Stepwise Substitutions in a Minibinder Against a Tetratricopeptide Repeat-Containing Protein

The target is a tetratricopeptide repeat-containing protein from Actinomycetes.

Target sequence: MDLDSPVLRMCQDGMRAEAEGRPAAARTLFRLAWDASRDDYEACVAAHYLARQQSDPEEILYWNREALARADKVGDDRVAAFYPSLHVGVGLAYERLGDPDRARVAFDRAREHVPALPPGEYGDLLRAAITEGLARLHGPQD

Starting binder sequence: SSSSSSSSSSSFSGLSPSERKKIKSLAKRIYKSQFRIWERIQRLKKEGDPENEEEIKRLQSLLL

Predicted complex (target, then binder):
């Protein structure tokens, strides 16, 4: 896998647009990346980034579930560390949709994949998102 | 005399304003950290050192 992929470059450009406060441009680039994807790895990455730029939680759910399906098709260590983020995306979408049971299942699945996260800032932030999501959704019973 | 306060059950169909703010703040930090991973990959590729290939592959496995 390398950054010479046009799809991965579009994803990087979309993230730059996000960082520069241009979400509409980011969404366009992520959609172009999705449309141009050539394999399940590229499709997974593009779908997840596209999902986070949707305002409708049903769209967020749709694209994160597409990303999960594509990660499953890749099925090797290139995507092992993707699963915490993908399941958090599904869980957050279910929270906004008012489905706490499915949200909790998604955050539990994210937690199961935590060992794949690296040490460092990115991994720490994902672990925090999972801990906080489960805390919001944990009721008197498990 | 004491004032009584009534607490209302919040519907789970949405998140509280405080919860939404925390989620958004954390998401922004995650996105910035991911962007730095992408930038590091790009910088390593521009350096052109073949010893960076394994680090690039490792960083590419962390893009989500």
């Amino acid at each position: 896998m390398d950054l010479d992929s046009p799809v991965l470059r579009m994803c990087q450009d979309g993230m730059r647009a996000e960082a520069e406060g241009r979400p509409a441009a980011a969404r366009t680039l992520f959609r172009l990346a999705w449309d141009a994807s050539r394999d399940d790895y590229e499709a997974c990455v593009a779908a997840h980034y596209l999902a986070r730029q949707q305002s409708d939680p049903e769209e967020i759910l749709y694209w994160n579930r597409e990303a999960l399906a594509r990660a499953d098709k890749v099925g090797d260590d290139r995507v092992a560390a993707f699963y915490p983020s993908l399941h958090v995306g599904v869980g957050l979408a279910y929270e906004r949709l008012g489905d706490p049971d499915r949200a909790r299942v998604a955050f539990d699945r994210a937690r199961e994949h935590v060992p794949a996260l690296p040490p460092g800032e990115y991994g720490d932030l994902l672990r925090a998102a999972i801990t906080e999501g489960l805390a919001r959704l944990h009721g008197p019973q498990d | 005399s004491s004032s009584s306060s009534s607490s209302s059950s919040s519907s789970f169909s949405g998140l509280s304003p405080s919860e939404r703010k925390k989620i958004k703040s954390l998401a922004k930090r995650i996105y910035k950290s991911q962007f730095r991973i992408w930038e590091r990959i790009q910088r390593l590729k521009k350096e052109g050192d073949p010893e960076n290939e394994e680090e690039i592959k490792r960083l590419q496995s962390l893009l989500l």

Every structure described here is a computed model, and every statement about stronger or weaker binding comes from scoring such models, not from an experiment.

The first step joined two substitutions in the binder's first helix, L26I/Q34R. In the starting design, L26 lay against the target's L125, A128 and A129, while Q34 hydrogen-bonded to the target's R52 and rested on its Y122. In the L26I/Q34R variant, the interaction with the target was predicted to be greatly weakened, so the starting design was kept. The model did not settle on a reliable placement for the binder, which leaves no new contacts to read. The cause stays open, as does the share of each substitution.

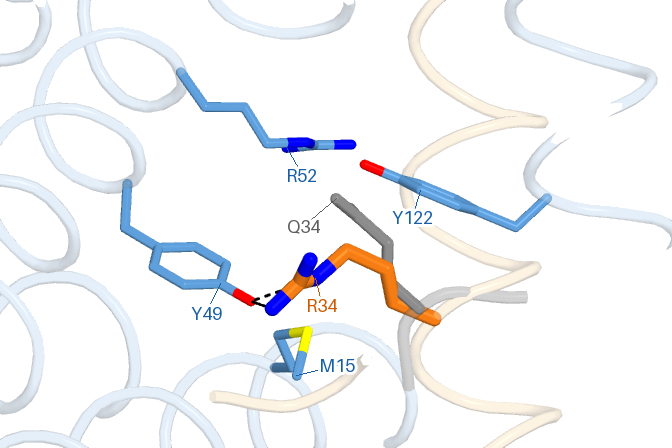
Close-up of Q34R with the target's M15, Y49, R52 and Y122; the old side chain is gray, the new one orange and the target's residues blue. In every panel, a dashed line is a polar contact in that particular model; only those that persist from model to model count as bonds in the text.

The next step, again from the starting design, was R29E/L63R. R29, on the first helix, lay along the target's L125. L63, in the binder's C-terminal tail, held the target's Y49 through a backbone hydrogen bond. When R29E/L63R was modeled, the complex with the target was strongly destabilized, by prediction, and the change was dropped. Again no dependable pose emerged. One possible contributor is the new charge at position 63, since the neighboring L64 sits among nonpolar target residues, but the pair was not separated.

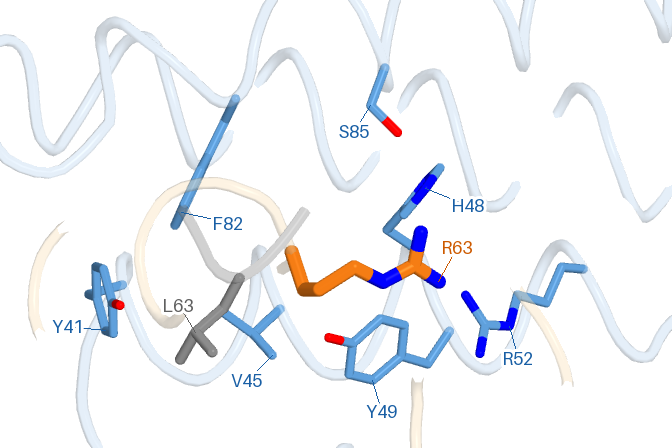
Close-up of L63R with the target's Y41, V45, H48, Y49, R52, F82 and S85.

Q34H/L64V came next. Q34 had its contacts with R52 and Y122, and L64, the last residue of the tail, filled a pocket formed by the target's C44, V45, H48, Y49, F82 and L86, with a backbone hydrogen bond to Y122. Bearing the Q34H/L64V substitutions, the binder was predicted to bind the target less strongly, and the starting design remained the best so far. H34 touched M15, Y49 and Y122 and hydrogen-bonded to the two tyrosines, but no longer reached R52. V64 kept only V45 and F82, and its backbone hydrogen bond moved to Y49. Elsewhere, the binder's W38 gained a hydrogen bond to Q12 but lost its packing against L8, C11 and M15. That loss of nonpolar contact probably contributed, though neither substitution can be blamed alone.

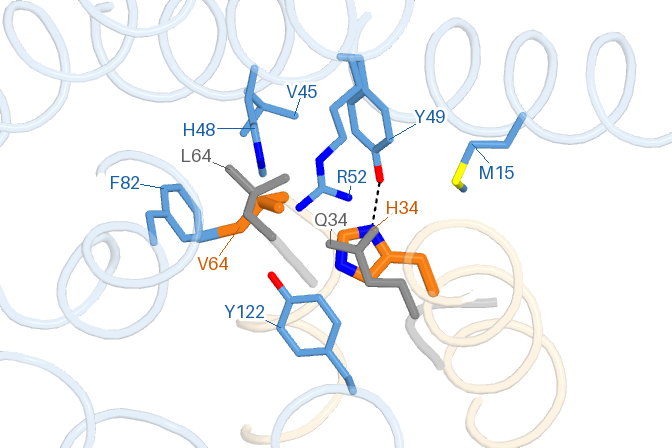
Close-up of Q34H and L64V with the target's M15, V45, H48, Y49, R52, F82 and Y122.

The following step trimmed three residues at once, F35A/L63N/L64A. F35, on the first helix, packed against the target's M15, R16 and A19; L63 and L64 held the tail in place as before. The F35A/L63N/L64A variant binds the target much worse, probably, and it was not carried forward. In the model, A35 came only marginally near M15, N63 only marginally near Y49, and A64 kept F82 alone. Contacts from E19 to R136, from L26 to L125 and from the backbone of Q60 to Y41 disappeared too, while Y31 gained E18. The likely reason is the combined loss of nonpolar surface, which cannot be divided among the three.

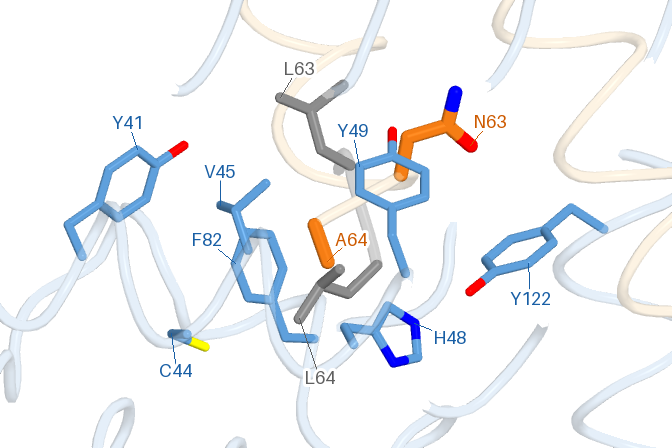
Close-up of L63N and L64A with the target's Y41, C44, V45, H48, Y49, F82 and Y122.

I37P was a single substitution in the first helix, where I37 rested against the target's Y122. In the I37P variant, the interaction with the target was predicted to be greatly weakened, and I37 was retained. The model gave no trustworthy pose. Proline cannot supply the backbone hydrogen bond that a helix interior normally uses, so a disturbed helix is the probable reason.

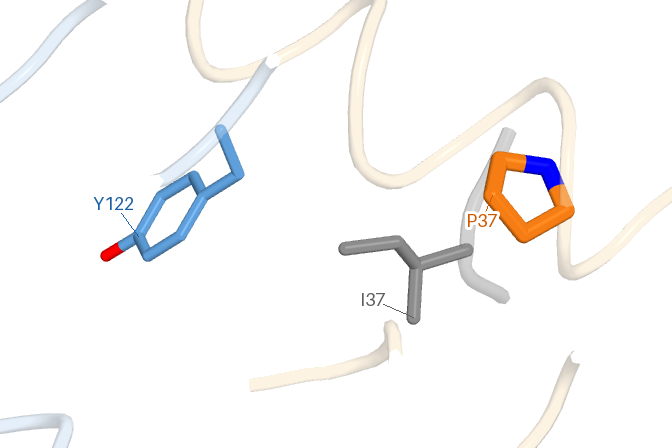
Close-up of I37P with the target's Y122.

Q60Y changed a residue near the end of the second helix. Q60 touched the target's M1 with its side chain and hydrogen-bonded to Y41 through its backbone. When Q60Y was modeled, the complex with the target was stabilized, by prediction, and this variant became the best design so far. Y60 packed against L3 and L8 while keeping the backbone bond to Y41. I30 lost Y122 and S33 lost E121, so the gain was not free. A large aromatic ring probably suits these leucines better than a polar glutamine does.

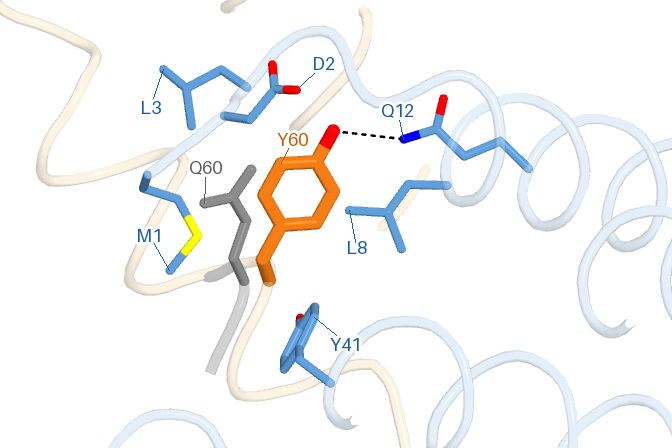
Close-up of Q60Y with the target's M1, D2, L3, L8, Q12 and Y41.

On that background, I23V was tried. I23, on the first helix, packed against the target's L92 and R136. Bearing the I23V substitution, the binder was predicted to bind the target with about unchanged strength, so I23 stayed. V23 still met L92 but no longer R136. The side chain is only slightly smaller and equally nonpolar, which may be why so little changed.

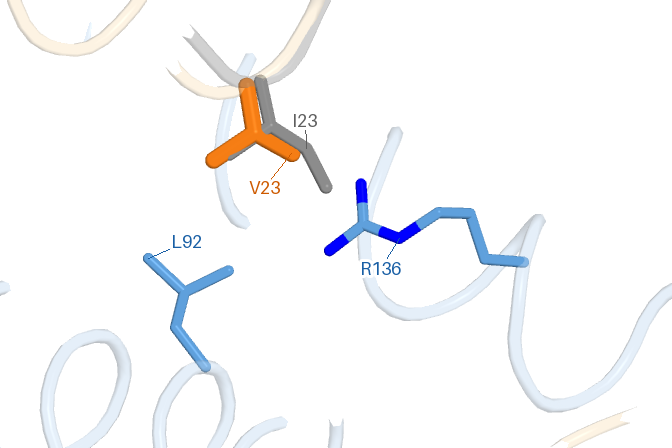
Close-up of I23V with the target's L92 and R136.

I23A/Q34E/Y60E followed. I23 touched L92 and R136, Q34 bonded to R52 and lay on Y122, and Y60 packed against L3 and L8. The I23A/Q34E/Y60E variant binds the target worse, probably, and was set aside. E34 formed a salt bridge with R52 and kept Y122, and I30 regained Y122. But A23 was left at the margin of L92 and R136, and E60 at the margin of M1 and L3 without its backbone bond to Y41. K45 and I56 also lost L3, and S61 lost R78. The new salt bridge apparently did not make up for the lost contacts, though the three changes were not tested apart.

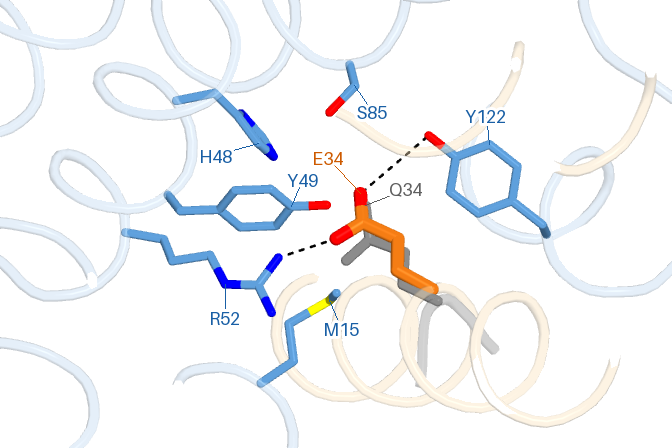
Close-up of Q34E with the target's M15, H48, Y49, R52, S85 and Y122.

The next step was I30F/L62G. I30, on the first helix, packed against the target's L125 and L126; L62, at the end of the second helix, packed against P118. In the I30F/L62G variant, the interaction with the target was predicted to be greatly weakened, and the Q60Y design remained the best so far. F30 actually touched more of the target, reaching R52 and Y122 as well as both leucines. G62, with no side chain, was only loosely near F82, P118 and Y122, and L15 lost E95 while I23 lost R136. Glycine's lost side chain and added flexibility may have hurt, but the contacts do not fully explain so large a drop.

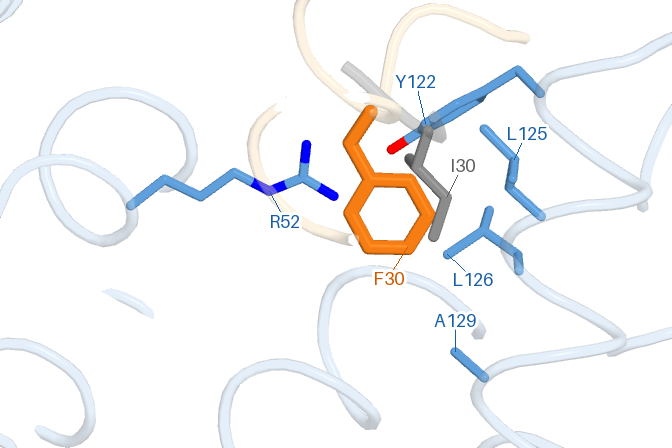
Close-up of I30F with the target's R52, Y122, L125, L126 and A129.

F12W/L26R/L63I touched three regions. F12, in the N-terminal loop, lay on the target's P100; L26 packed against A128 and A129; L63 offered its backbone bond to Y49. When F12W/L26R/L63I was modeled, the complex with the target was stabilized, by prediction, and all three substitutions were carried forward. W12 moved to R96. R26 kept both alanines and added a salt bridge with E132. I63 kept the bond to Y49 and added packing against V45 and F82. The opposite charges at R26 and E132 offer a plausible reason, but the gain belongs to the set.

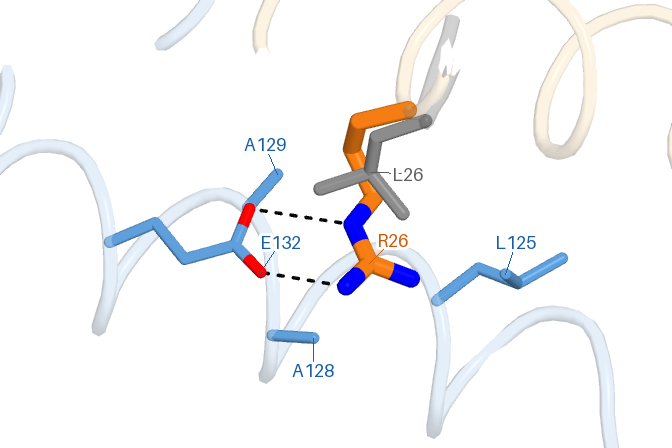
Close-up of L26R with the target's L125, A128, A129 and E132.

S6P altered the N-terminal loop, where S6 had no lasting contact with the target. Bearing the S6P substitution, the binder was predicted to bind the target with about unchanged strength, and S6 was kept. P6 made no lasting contact either, which fits a position away from the interface.

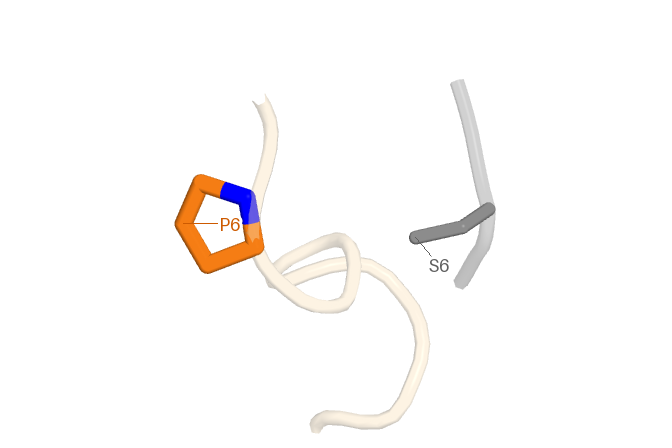
Close-up of S6P, with no target residue close enough to be drawn.

W12Q then revisited the loop residue that had been resting on the target's R96. The W12Q variant binds the target about equally, probably, so W12 stayed. Q12 made no lasting contact, while the backbone of L64 gained a hydrogen bond to S85. The tryptophan's contact with R96 therefore seems to contribute little by itself in this design.

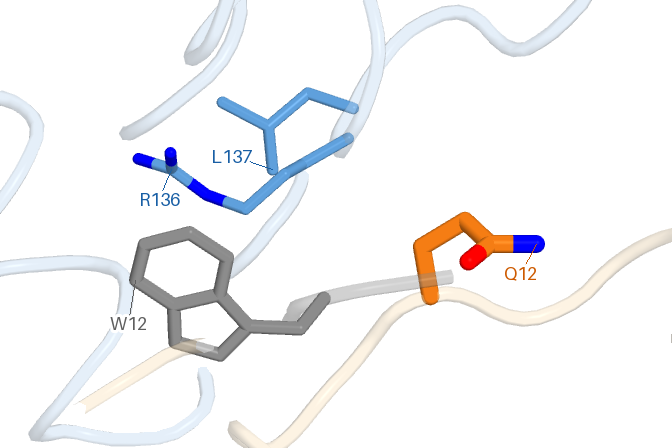
Close-up of W12Q with the target's R136 and L137.

Y31F/Q34Y/Y60F placed three aromatic residues at once. Y31 packed against R52; Q34 hydrogen-bonded to R52 and Y122 and lay on Y122; Y60 packed against M1, L3 and L8 with its backbone bonded to Y41. In the Y31F/Q34Y/Y60F variant, the interaction with the target was predicted to be greatly weakened, and none of the three was kept. The model again failed to place the binder convincingly. Two of the changes only remove a hydroxyl, whereas Q34Y adds a bulky ring, so crowding at position 34 is one possibility, untested on its own.

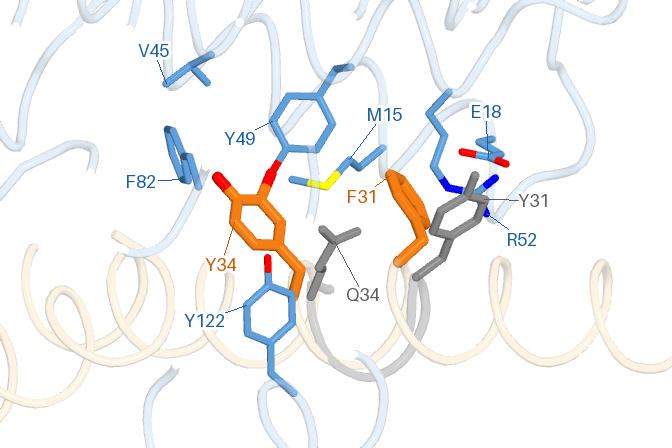
Close-up of Y31F and Q34Y with the target's M15, E18, V45, Y49, R52, F82 and Y122.

K45L/L64V came next. K45, near the end of the first helix, used its side chain to hydrogen-bond to the backbone of the target's L3. L64 packed against V45, H48, Y49, F82 and L86, with its backbone bonded to Y122. When K45L/L64V was modeled, the complex with the target was stabilized, by prediction, and this became the best design so far. L45 packed against L3, and V64 lost only Y49 while keeping its backbone bond. S33 gained E121, Q34 gained a bond to H48 and K57 gained L3, while I30 lost L126. Nonpolar L45 against nonpolar L3 is a reasonable explanation, but the pair was not separated, and L64V had earlier been part of a weaker variant.

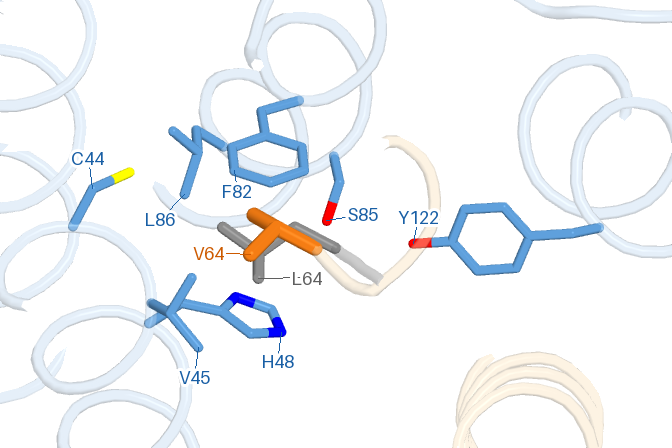
Close-up of L64V with the target's C44, V45, H48, F82, S85, L86 and Y122.

S9R/Q34R was built on this design. S9, in the N-terminal loop, had no lasting contact; Q34 bonded to H48, R52 and Y122 and packed against Y122. Bearing the S9R/Q34R substitutions, the binder was predicted to bind the target with about unchanged strength, and both original residues stayed. R9 reached P140. R34 touched M15 and Y49 and bonded to H48, S85 and Y122, but brought its positive charge close to that of R52. I30 regained L126, and Y31 gained contact with M15. The new contacts may have been offset by repulsion from R52.

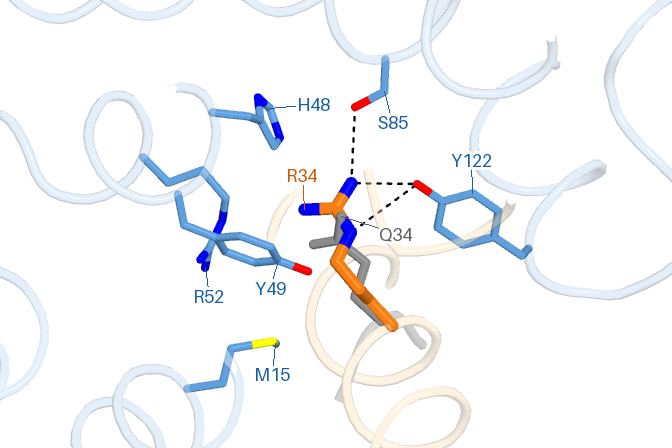
Close-up of Q34R with the target's M15, H48, Y49, R52, S85 and Y122.

Y31R put another arginine facing the target's R52, against which Y31 had packed. The Y31R variant binds the target about equally, probably, so Y31 was retained. R31 still packed against R52 despite the like charge, and R26 gained L125. The kept contacts may balance the repulsion.

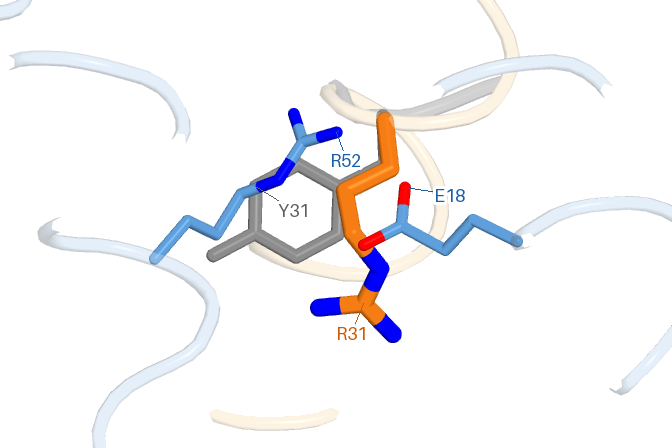
Close-up of Y31R with the target's E18 and R52.

F35A/L62I paired a deep trim with a subtle swap. F35 packed against M15 and A19, and L62 against P118. In the F35A/L62I variant, the interaction with the target was predicted to be about preserved, and the best design so far did not change. A35 came only marginally near M15, while I62 still packed against P118. I30 gained Y122 and W38 gained V45, which may have compensated for the lost ring.

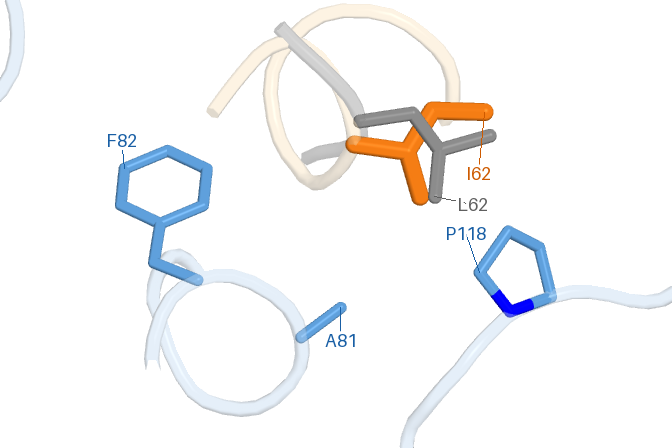
Close-up of L62I with the target's A81, F82 and P118.

The overall best is therefore the K45L/L64V design, which also carries Q60Y and F12W/L26R/L63I. It is predicted to bind far more strongly than the starting design.

Final binder sequence: SSSSSSSSSSSWSGLSPSERKKIKSRAKRIYKSQFRIWERIQRLLKEGDPENEEEIKRLYSLIV

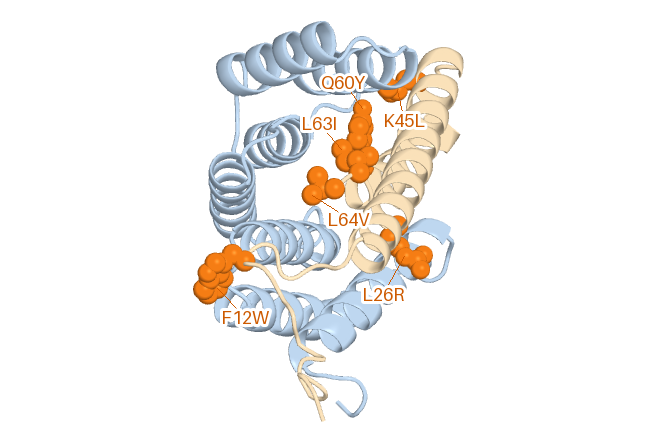
The whole final complex, with the target in pale blue, the binder in pale orange and the side chains that differ from the start shown as orange spheres.

What this target wants, as far as the predictions go, is a well-formed first helix, a nonpolar patch facing its N-terminal end, and a snug C-terminal tail. At position 60 the predictions favor a large aromatic residue: tyrosine beside L3 and L8 was the one gain seen with a single substitution, and glutamate there appeared in a weaker variant. Leucine at 45 also fits beside L3, though it was tested only together with L64V.

In the tail, the predictions favor nonpolar side chains at 63 and 64, near V45 and F82. Isoleucine and valine are in the final design, while arginine or asparagine at 63 and alanine at 64 appeared only in much weaker variants, always with other changes. On the first helix, arginine at 26 suits acidic E132, and position 23 accepts isoleucine or valine. W38 has the broadest nonpolar contact there, with L8, C11, M15 and Y49, but was never varied, so keeping it is a cautious choice.

Position 34 sits among H48, R52 and Y122, and glutamine remains the safest choice; arginine was tolerated in one pairing but not in another. Arginine at 31 was neutral, so like charge near R52 is not always costly, though it brought no gain. The clearest thing to avoid is proline inside the first helix. Glycine at 62 is suspect, while isoleucine there seems tolerable. Changes at 6 and 12 mattered little, so the predictions favor spending effort on the helices and the tail instead.